The target was the ATPase subunit of phosphoribosylaminoimidazole carboxylase from Epsilonproteobacteria.

Target sequence: MKNSNLFEIEQLPQIDSEIFETLIKHKNVTVKKIISNTLKTPQTFVQEEDEFVVLLKGCAKIEINGEIKKLKAGDWLFIPANTTHTLIKTKKTAVWLAVYIY

Starting antibody Fv: VH: QVQLPESGPRLVKPSETLSLTCSVSGESISSRHLAWTWIRQHPGKGLEWIGNIFADGSTDYSPSLKTRLTISIDTSKNQFYLRLNSATAADTAVYYCARAIIIRSGGDKVARVIDVWGQGTTVTVSS VL: DIVMTQSPLSLPVTPGEPASISCRSSQSLQNKNRFNILDWYLQKPGQSPQLLIYLGKFRASGVPDRFSGSGSGTYFTLKISRVEAEDVGVYYCMQGVQATPTFGQGTKVEIK

Predicted structure:
Amino acid sequence: MKNSNLFEIEQLPQIDSEIFETLIKHKNVTVKKIISNTLKTPQTFVQEEDEFVVLLKGCAKIEINGEIKKLKAGDWLFIPANTTHTLIKTKKTAVWLAVYIY
Amino acid sequence: QVQLPESGPRLVKPSETLSLTCSVSGESISSRHLAWTWIRQHPGKGLEWIGNIFADGSTDYSPSLKTRLTISIDTSKNQFYLRLNSATAADTAVYYCARAIIIRSGGDKVARVIDVWGQGTTVTVSS
Amino acid sequence: DIVMTQSPLSLPVTPGEPASISCRSSQSLQNKNRFNILDWYLQKPGQSPQLLIYLGKFRASGVPDRFSGSGSGTYFTLKISRVEAEDVGVYYCMQGVQATPTFGQGTKVEIK
Repeated sequence: MKNSNLFEIEQLPQIDSEIFETLIKHKNVTVKKIISNTLKTPQTFVQEEDEFVVLLKGCAKIEINGEIKKLKAGDWLFIPANTTHTLIKTKKTAVWLAVYIY
Repeated sequence: QVQLPESGPRLVKPSETLSLTCSVSGESISSRHLAWTWIRQHPGKGLEWIGNIFADGSTDYSPSLKTRLTISIDTSKNQFYLRLNSATAADTAVYYCARAIIIRSGGDKVARVIDVWGQGTTVTVSS
Repeated sequence: DIVMTQSPLSLPVTPGEPASISCRSSQSLQNKNRFNILDWYLQKPGQSPQLLIYLGKFRASGVPDRFSGSGSGTYFTLKISRVEAEDVGVYYCMQGVQATPTFGQGTKVEIK
């Protein structure tokens, strides 16, 4: 019945911050939409779950295992469980889809 | 590279205010995702966490020092400060400023992790 | 405040041997996300402390893989698989699960 558009932004987070919205939580899978607003200060993350994440809008720079990766819209990453990673910055508004599998 | 030199008077008289400055270089102090921290180490002893301040001015203070303690921040100078009133000989220590990063899991804050330390400055409280 | 108790307080070592330091907390250090908020620091002689291990098990950048952390809840261990001369100094654990972090009293590692 209801269709949602990942590119629709109802509330933009403050500059240098993010909003996480859970879209689906089913069995061992959680799907979240993430909106990053012009992140300028590195933020470090870790999850117990495996993570598939795709950048849908914007540009981003991420460091994983000592390697810097530059992402543009359409690029994706798989981040294994218990792997620390640092989102160094995003340009303007970035929209992500993240799938967590445990 | 982030550097955190401490500066201030090395000798403080009892009952006076101990005041230190941490000058941050290599990074903006205005990030909402960092905590700017003071730690001290008494002669021949271990480490004691004093407090921290965030860019928005909010603070966390050690309960044992809270009544005498003020930590402040000046984002325009890229500096943060320690004031400890009514100094006594028990406040003699090496004082470190430090950066703590925030580790997150999804939208949840998991931890503050002190990952960069200053070189330390010795402050002696004596008549 | 959470009390952090380290053992041993003094650890004489021979280079090439393994070493193990324990840290006990008066309360669980596990947060709601099931991470243990326990960090390990090394203060080498004449230097500032440096981060070795965070969240009980993750090595900080540039820390050799001979260092490892393990444990959960109230009991944690830092292990050095083969001690090197540069590993001497005082090791501290620190809990960060509460708003006010507290350190252990330190473990002095020195050459026999």

All structures and binding outcomes described here were computed predictions, not measurements.

The first round swapped H:Arg104 to Ile, H:Gly106 to Leu and L:Phe35 to Asp (H: and L: mark the sequentially numbered heavy and light chains; target residues have no prefix). The variant was far inferior to the start by the score. In CDR-H3, H:Arg104 had hydrogen-bonded to Gln43, rested against Phe45 and paired its backbone with Thr44 and Val46, while L:Phe35 in CDR-L1 had covered Val46, Gln47 and Glu48. The variant could not be placed reliably, leaving the responsible swap unknown.

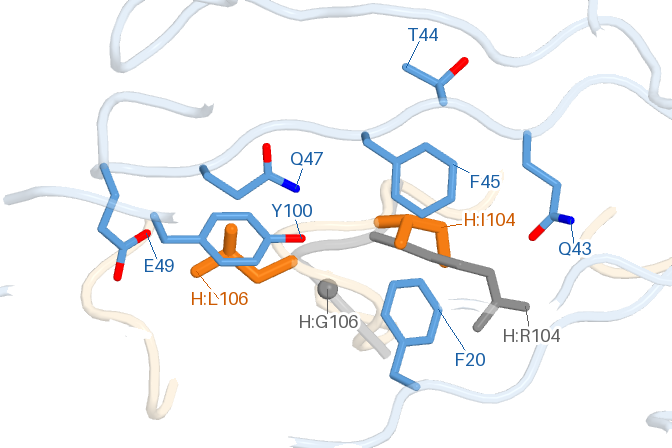
H:Arg104 to Ile and H:Gly106 to Leu, overlaid on the earlier pose, with old side chains gray, new ones orange and target residues, including Gln43, Phe45 and Tyr100, blue. These views use one predicted model apiece and draw its polar contacts as dashes; the text counts only contacts that most of the models share.

Swapping H:Ser31 to Trp in CDR-H1 gave a design inferior by the score. Serine had hydrogen-bonded to Thr41, whereas tryptophan only lay against Thr41 and Pro42. The neighbouring bonds from H:Arg32 to Gln14 and from H:His33 to the Asp16 backbone also vanished, suggesting that the bulky ring displaced the loop.

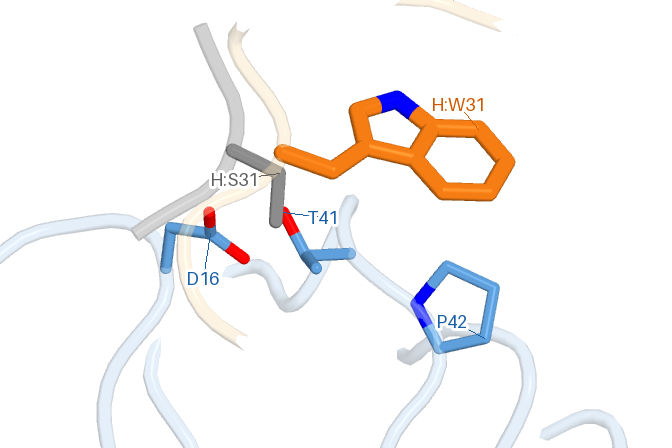
H:Ser31 to Trp, with Asp16, Thr41 and Pro42.

Round three combined H:Arg104 to Gly, H:Gly106 to Arg and L:Ile37 to Leu, and was far inferior by the score. H:Gly106 had only grazed Phe20, Phe45 and Gln47, and L:Ile37 had made no consistent contact. No dependable pose emerged, although glycine at H:104 might have loosened the segment that paired with the target strand.

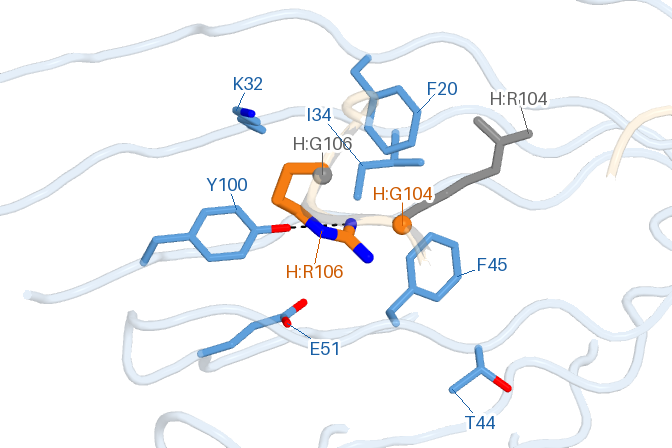
H:Arg104 to Gly and H:Gly106 to Arg, with Phe20, Lys32, Phe45 and Glu51.

H:Arg104 to Phe, L:Phe35 to Val and L:Phe58 to Trp together also proved far inferior to the start. L:Phe58 in CDR-L2 had sat against Val46, Asn82 and Thr84, so both light-chain rings touching Val46 were altered at once. The predicted placement was too uncertain to show what replaced those contacts.

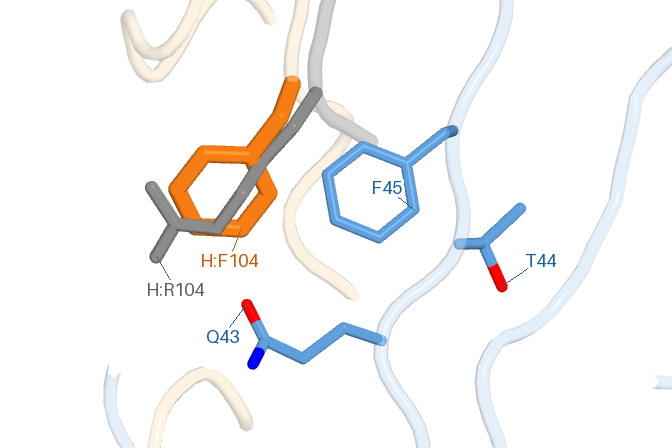
H:Arg104 to Phe, overlaid on the earlier pose beside Gln43, Thr44 and Phe45.

In round five, H:Arg104 to Tyr alone was far superior by the score, and this design became the current lead. Tyrosine preserved the backbone pairing with Thr44 and Val46 and the contact with Phe45, and lay against Gln43 where arginine had hydrogen-bonded to it. A flat, relatively rigid side chain may have suited this face of the strand better than a flexible cation. The gain came despite lost packing of H:His33 against Asp16 and H:Ile103 against Thr44.

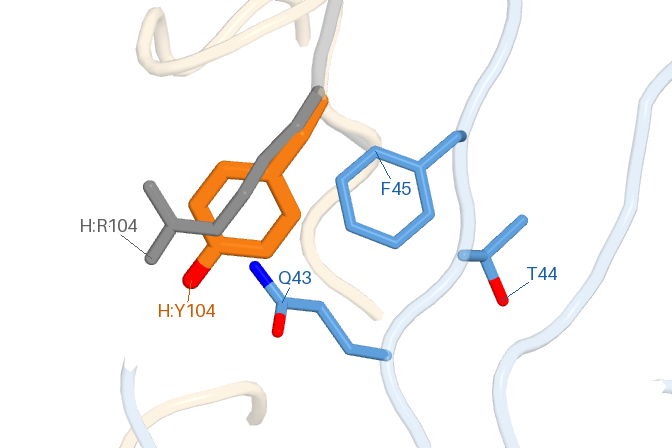
H:Arg104 to Tyr, with Gln43, Thr44 and Phe45.

Adding H:Gly106 to Leu produced a design superior by the score, and the swap was carried forward. Where glycine had hardly reached the target, leucine nestled among Lys32, Gln47, Glu49 and Tyr100. It probably filled vacant space against the aromatic ring and the methylene groups of the polar side chains. Elsewhere, H:His33 gained contact with Leu39, and L:Tyr54 lost its packing against Thr84.

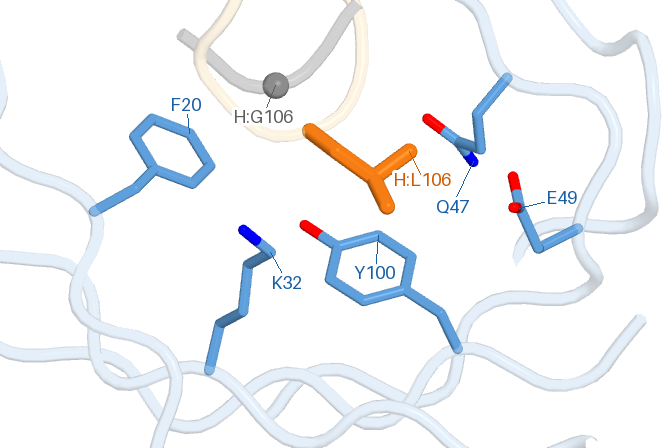
H:Gly106 to Leu, with Lys32, Gln47, Glu49 and Tyr100.

Round seven introduced H:Tyr104 to Phe, H:Gly107 to Arg and L:Tyr54 to Leu; by the score, the result was far inferior to the current lead. Phenylalanine kept the contacts of H:Tyr104, and arginine leaned on Phe20, which glycine had only brushed. Leucine could not reproduce the hydrogen bond from the framework residue L:Tyr54 to Thr84, and CDR-H1 lost its bonds to Gln14 and Asp16. These polar losses may have contributed, but the swaps' effects could not be separated.

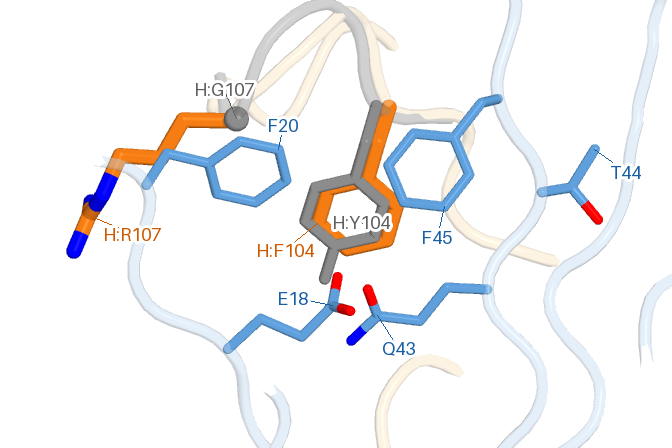
H:Tyr104 to Phe and H:Gly107 to Arg, with Phe20, Gln43 and Phe45.

The swap of H:Arg32 to Lys was far inferior by the score. Arginine had hydrogen-bonded to Gln14 and lain against Gln14 and Ser17; lysine bonded instead to Ser17 and the Asp16 backbone. Meanwhile, H:Ser31 lost its bond to Thr41 and H:His33 its bond to Asp16. Positive charge alone thus seemed insufficient, and the longer reach and planar guanidinium of arginine may have helped position the loop.

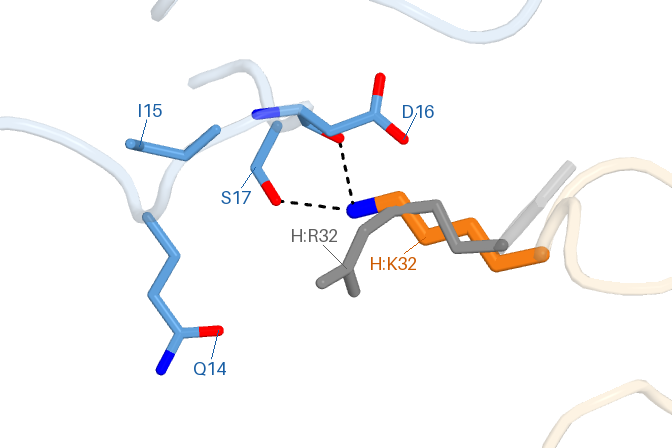
H:Arg32 to Lys, with Gln14, Asp16 and Ser17.

Round nine changed H:Ile101 to Glu, H:Ile103 to Gly and H:Leu106 to Met, leaving the design far inferior by the score. In the current lead, H:Ile103 rested on Thr44, H:Ile101 skimmed it, and H:Leu106 occupied the site beside Tyr100. Loss of branched hydrophobic side chains from CDR-H3 was a plausible cause, but there was no trustworthy pose to support it.

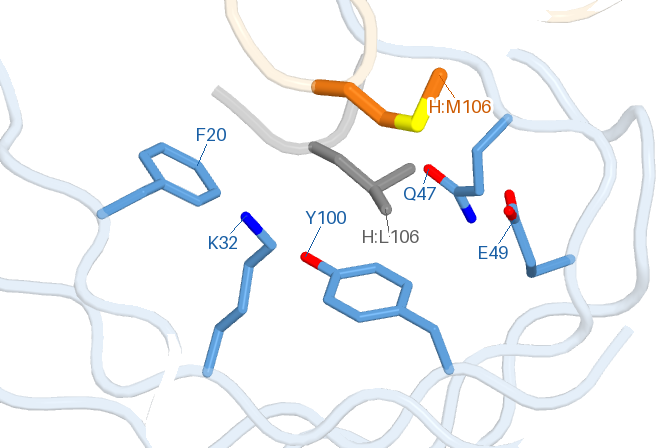
H:Leu106 to Met, overlaid on the earlier pose near Lys32, Gln47, Glu49 and Tyr100.

Tested by itself, H:Tyr104 to Phe was far inferior to the current lead. The ring still met Gln43 and Phe45 and the backbone pairing persisted, but H:Ser31 parted from Thr41 and H:Arg32 lost its bond to Gln14. The tyrosine hydroxyl therefore appeared to matter, although the local contacts did not explain why, since it had shown no hydrogen bond to the target.

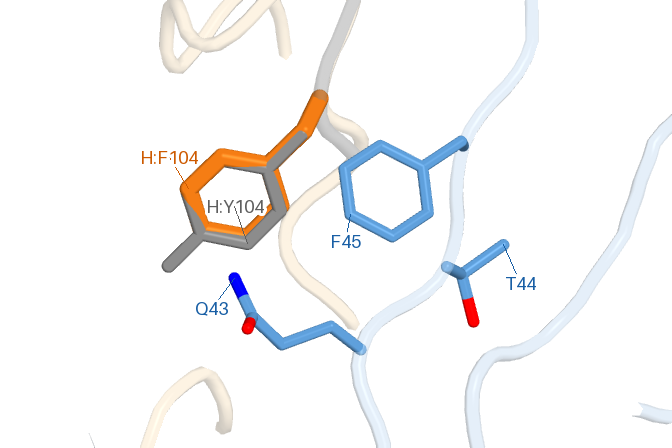
H:Tyr104 to Phe, with Gln43, Thr44 and Phe45.

With H:His33 to Phe, round eleven was far inferior by the score. Phenylalanine retained the contacts with Leu39 and Gln43 and added Thr41, but lacked the ring nitrogen needed to hydrogen-bond to the Asp16 backbone. That bond was probably worth more than the extra packing.

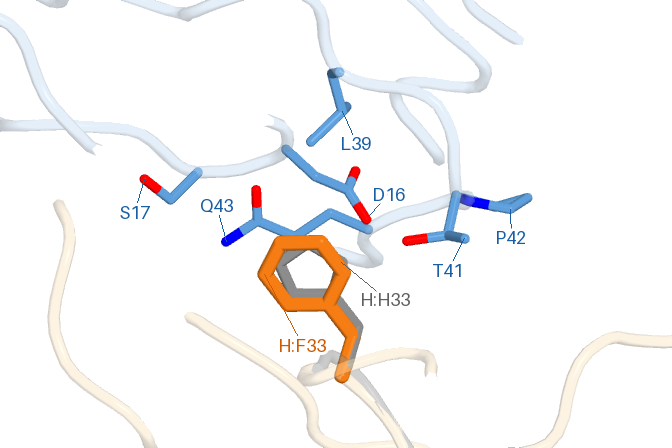
H:His33 to Phe, with Asp16, Leu39, Thr41 and Gln43.

Round twelve combined H:Leu34 to Tyr, L:Asn33 to His and L:Gly56 to Ala. It was superior by the score, and all three swaps entered the current lead. H:Leu34 had touched Thr41 in the starting design but no longer did so consistently, and tyrosine restored that contact. Neither new light-chain residue engaged the target steadily, though L:Asn33 had grazed Glu48. H:His33 traded Leu39 for Thr41 and gained a hydrogen bond to Gln43, L:Tyr54 exchanged its bond to Thr84 for packing, and L:Phe35 left Glu48. A better-seated CDR-H1 could explain the gain, but no swap was isolated.

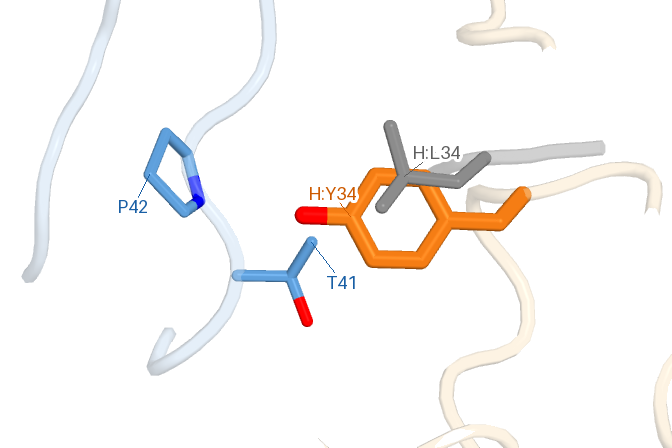
H:Leu34 to Tyr, with Thr41 and Pro42.

The combination of H:Tyr34 to His, H:Leu106 to Tyr and H:Gly107 to Ile came out far inferior by the score. Histidine still met Thr41, and isoleucine scarcely reached Glu18 and Phe20. The new tyrosine kept Lys32, Gln47 and Tyr100, added Phe20 and hydrogen-bonded to Glu49, but lacked the backbone bond to Lys32 that H:Leu106 made in the current lead. The larger residues may have distorted the loop, though the contacts did not clearly account for so large a drop.

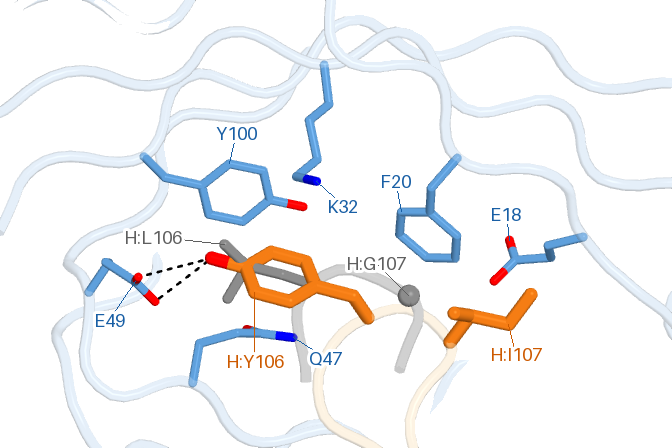
H:Leu106 to Tyr and H:Gly107 to Ile, with Phe20, Lys32, Glu49 and Tyr100.

Reverting H:Tyr104 to Arg made the design far inferior by the score. Backbone pairing and the Phe45 contact survived, but packing against Gln43 disappeared, as did that of H:Leu106 against Glu49. This agreed with round five and suggested that the side chain contributed beyond strand pairing.

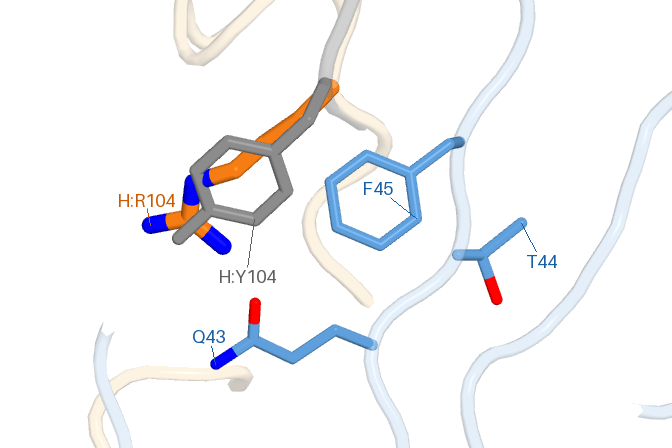
H:Tyr104 to Arg, with Gln43, Thr44 and Phe45.

Round fifteen, comprising H:Ser31 to Arg, L:Arg34 to Ser and L:Phe58 to Ile, was far inferior to the current lead. Arginine at H:31 touched Pro42 instead of bonding to Thr41, serine removed the CDR-L1 salt bridge to Glu48, and isoleucine kept Asn82 but lost Val46 and Thr84. H:Arg32 switched from Gln14 to a salt bridge with Asp16, while H:His33 lost its hydrogen bonds. The new charge pair apparently could not offset losses across both chains.

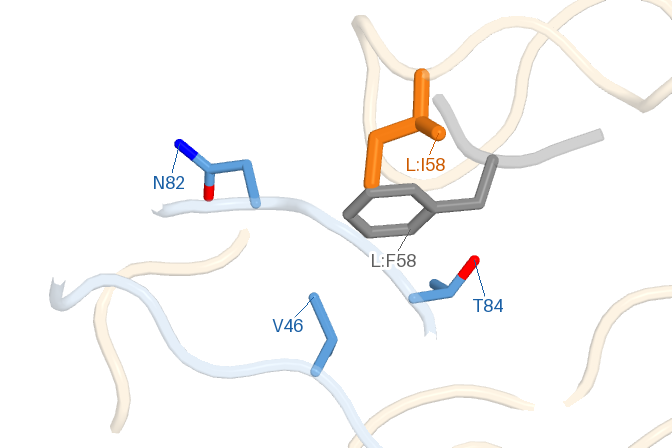
L:Phe58 to Ile, with Val46, Asn82 and Thr84.

After the swap of H:Gly107 to Gln, the design was inferior by the score. Glutamine settled against Phe20, which glycine had barely approached. H:Leu106 also gained Phe20 but lost Glu49, and L:Phe58 left Val46. Since arginine and isoleucine here had also appeared only in inferior designs, the loop may have needed the conformational freedom of glycine.

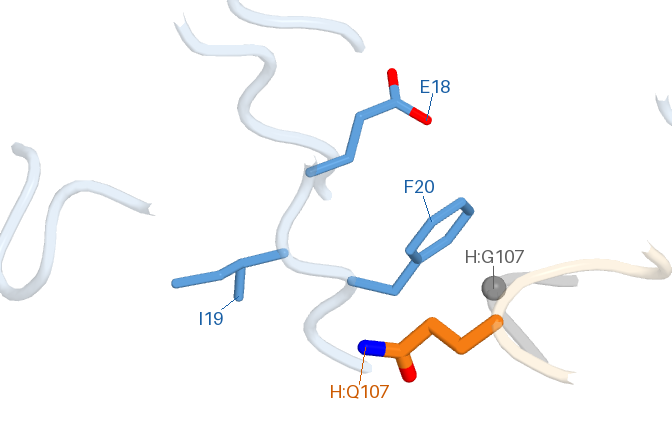
H:Gly107 to Gln, with Glu18, Ile19 and Phe20.

Round seventeen swapped H:Ser31 to Val, H:His33 to Lys and H:Tyr104 to Trp, and was inferior by the score. Valine touched Thr41 without serine's hydrogen bond. Lysine kept the bonds to Gln43 and the Asp16 backbone, adding a salt bridge to Asp16 and a bond to the Thr41 backbone, while tryptophan reproduced tyrosine's contacts. The missing hydroxyls may have mattered, but the contacts did not settle the cause.

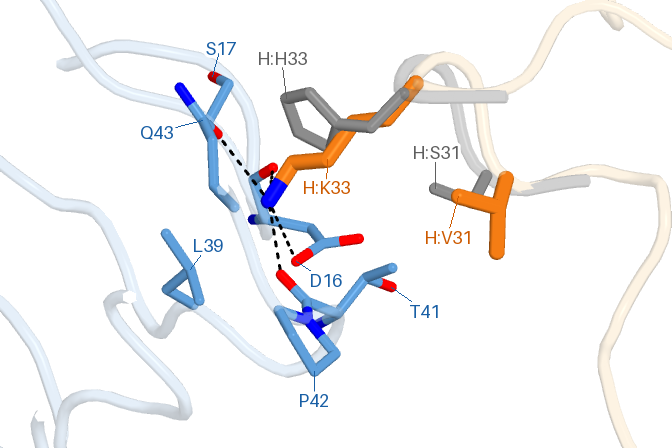
H:His33 to Lys and H:Ser31 to Val, with Asp16, Thr41 and Gln43.

The best design overall was that of round twelve, carrying H:Leu34 to Tyr, H:Arg104 to Tyr, H:Gly106 to Leu, L:Asn33 to His and L:Gly56 to Ala. It was far superior to the start by the score, and its interface was predicted with confidence.

Final sequence: VH: QVQLPESGPRLVKPSETLSLTCSVSGESISSRHYAWTWIRQHPGKGLEWIGNIFADGSTDYSPSLKTRLTISIDTSKNQFYLRLNSATAADTAVYYCARAIIIYSLGDKVARVIDVWGQGTTVTVSS VL: DIVMTQSPLSLPVTPGEPASISCRSSQSLQNKHRFNILDWYLQKPGQSPQLLIYLAKFRASGVPDRFSGSGSGTYFTLKISRVEAEDVGVYYCMQGVQATPTFGQGTKVEIK

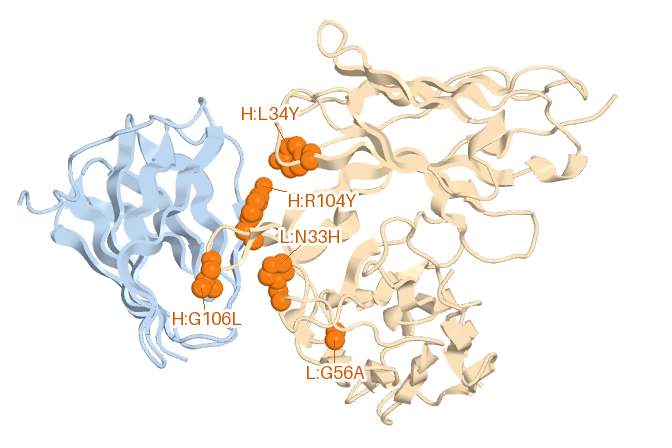
The final complex, with the target pale blue, the binder pale orange and side chains differing from the start as orange spheres.

Overall, the predictions favored a CDR-H3 paired with the target backbone at Thr44 and Val46, with tyrosine at H:104 against Gln43 and Phe45, leucine at H:106 among Lys32, Gln47, Glu49 and Tyr100, and glycine at H:107. In CDR-H1 they favored specific hydrogen-bonding side chains: a small serine at H:31 for Thr41, arginine at H:32 for Gln14 and histidine at H:33 for Asp16 and Gln43. Support came only from combined swaps for H:Tyr34 at Thr41, H:Ile103 at Thr44, the L:Arg34 salt bridge to Glu48, and aromatic residues at L:35, L:54 and L:58 around Val46 and Thr84. The predictions disfavored bulk at H:31 or H:107, added contacts that cost existing hydrogen bonds, and even such close substitutes as phenylalanine at H:104 or lysine at H:32.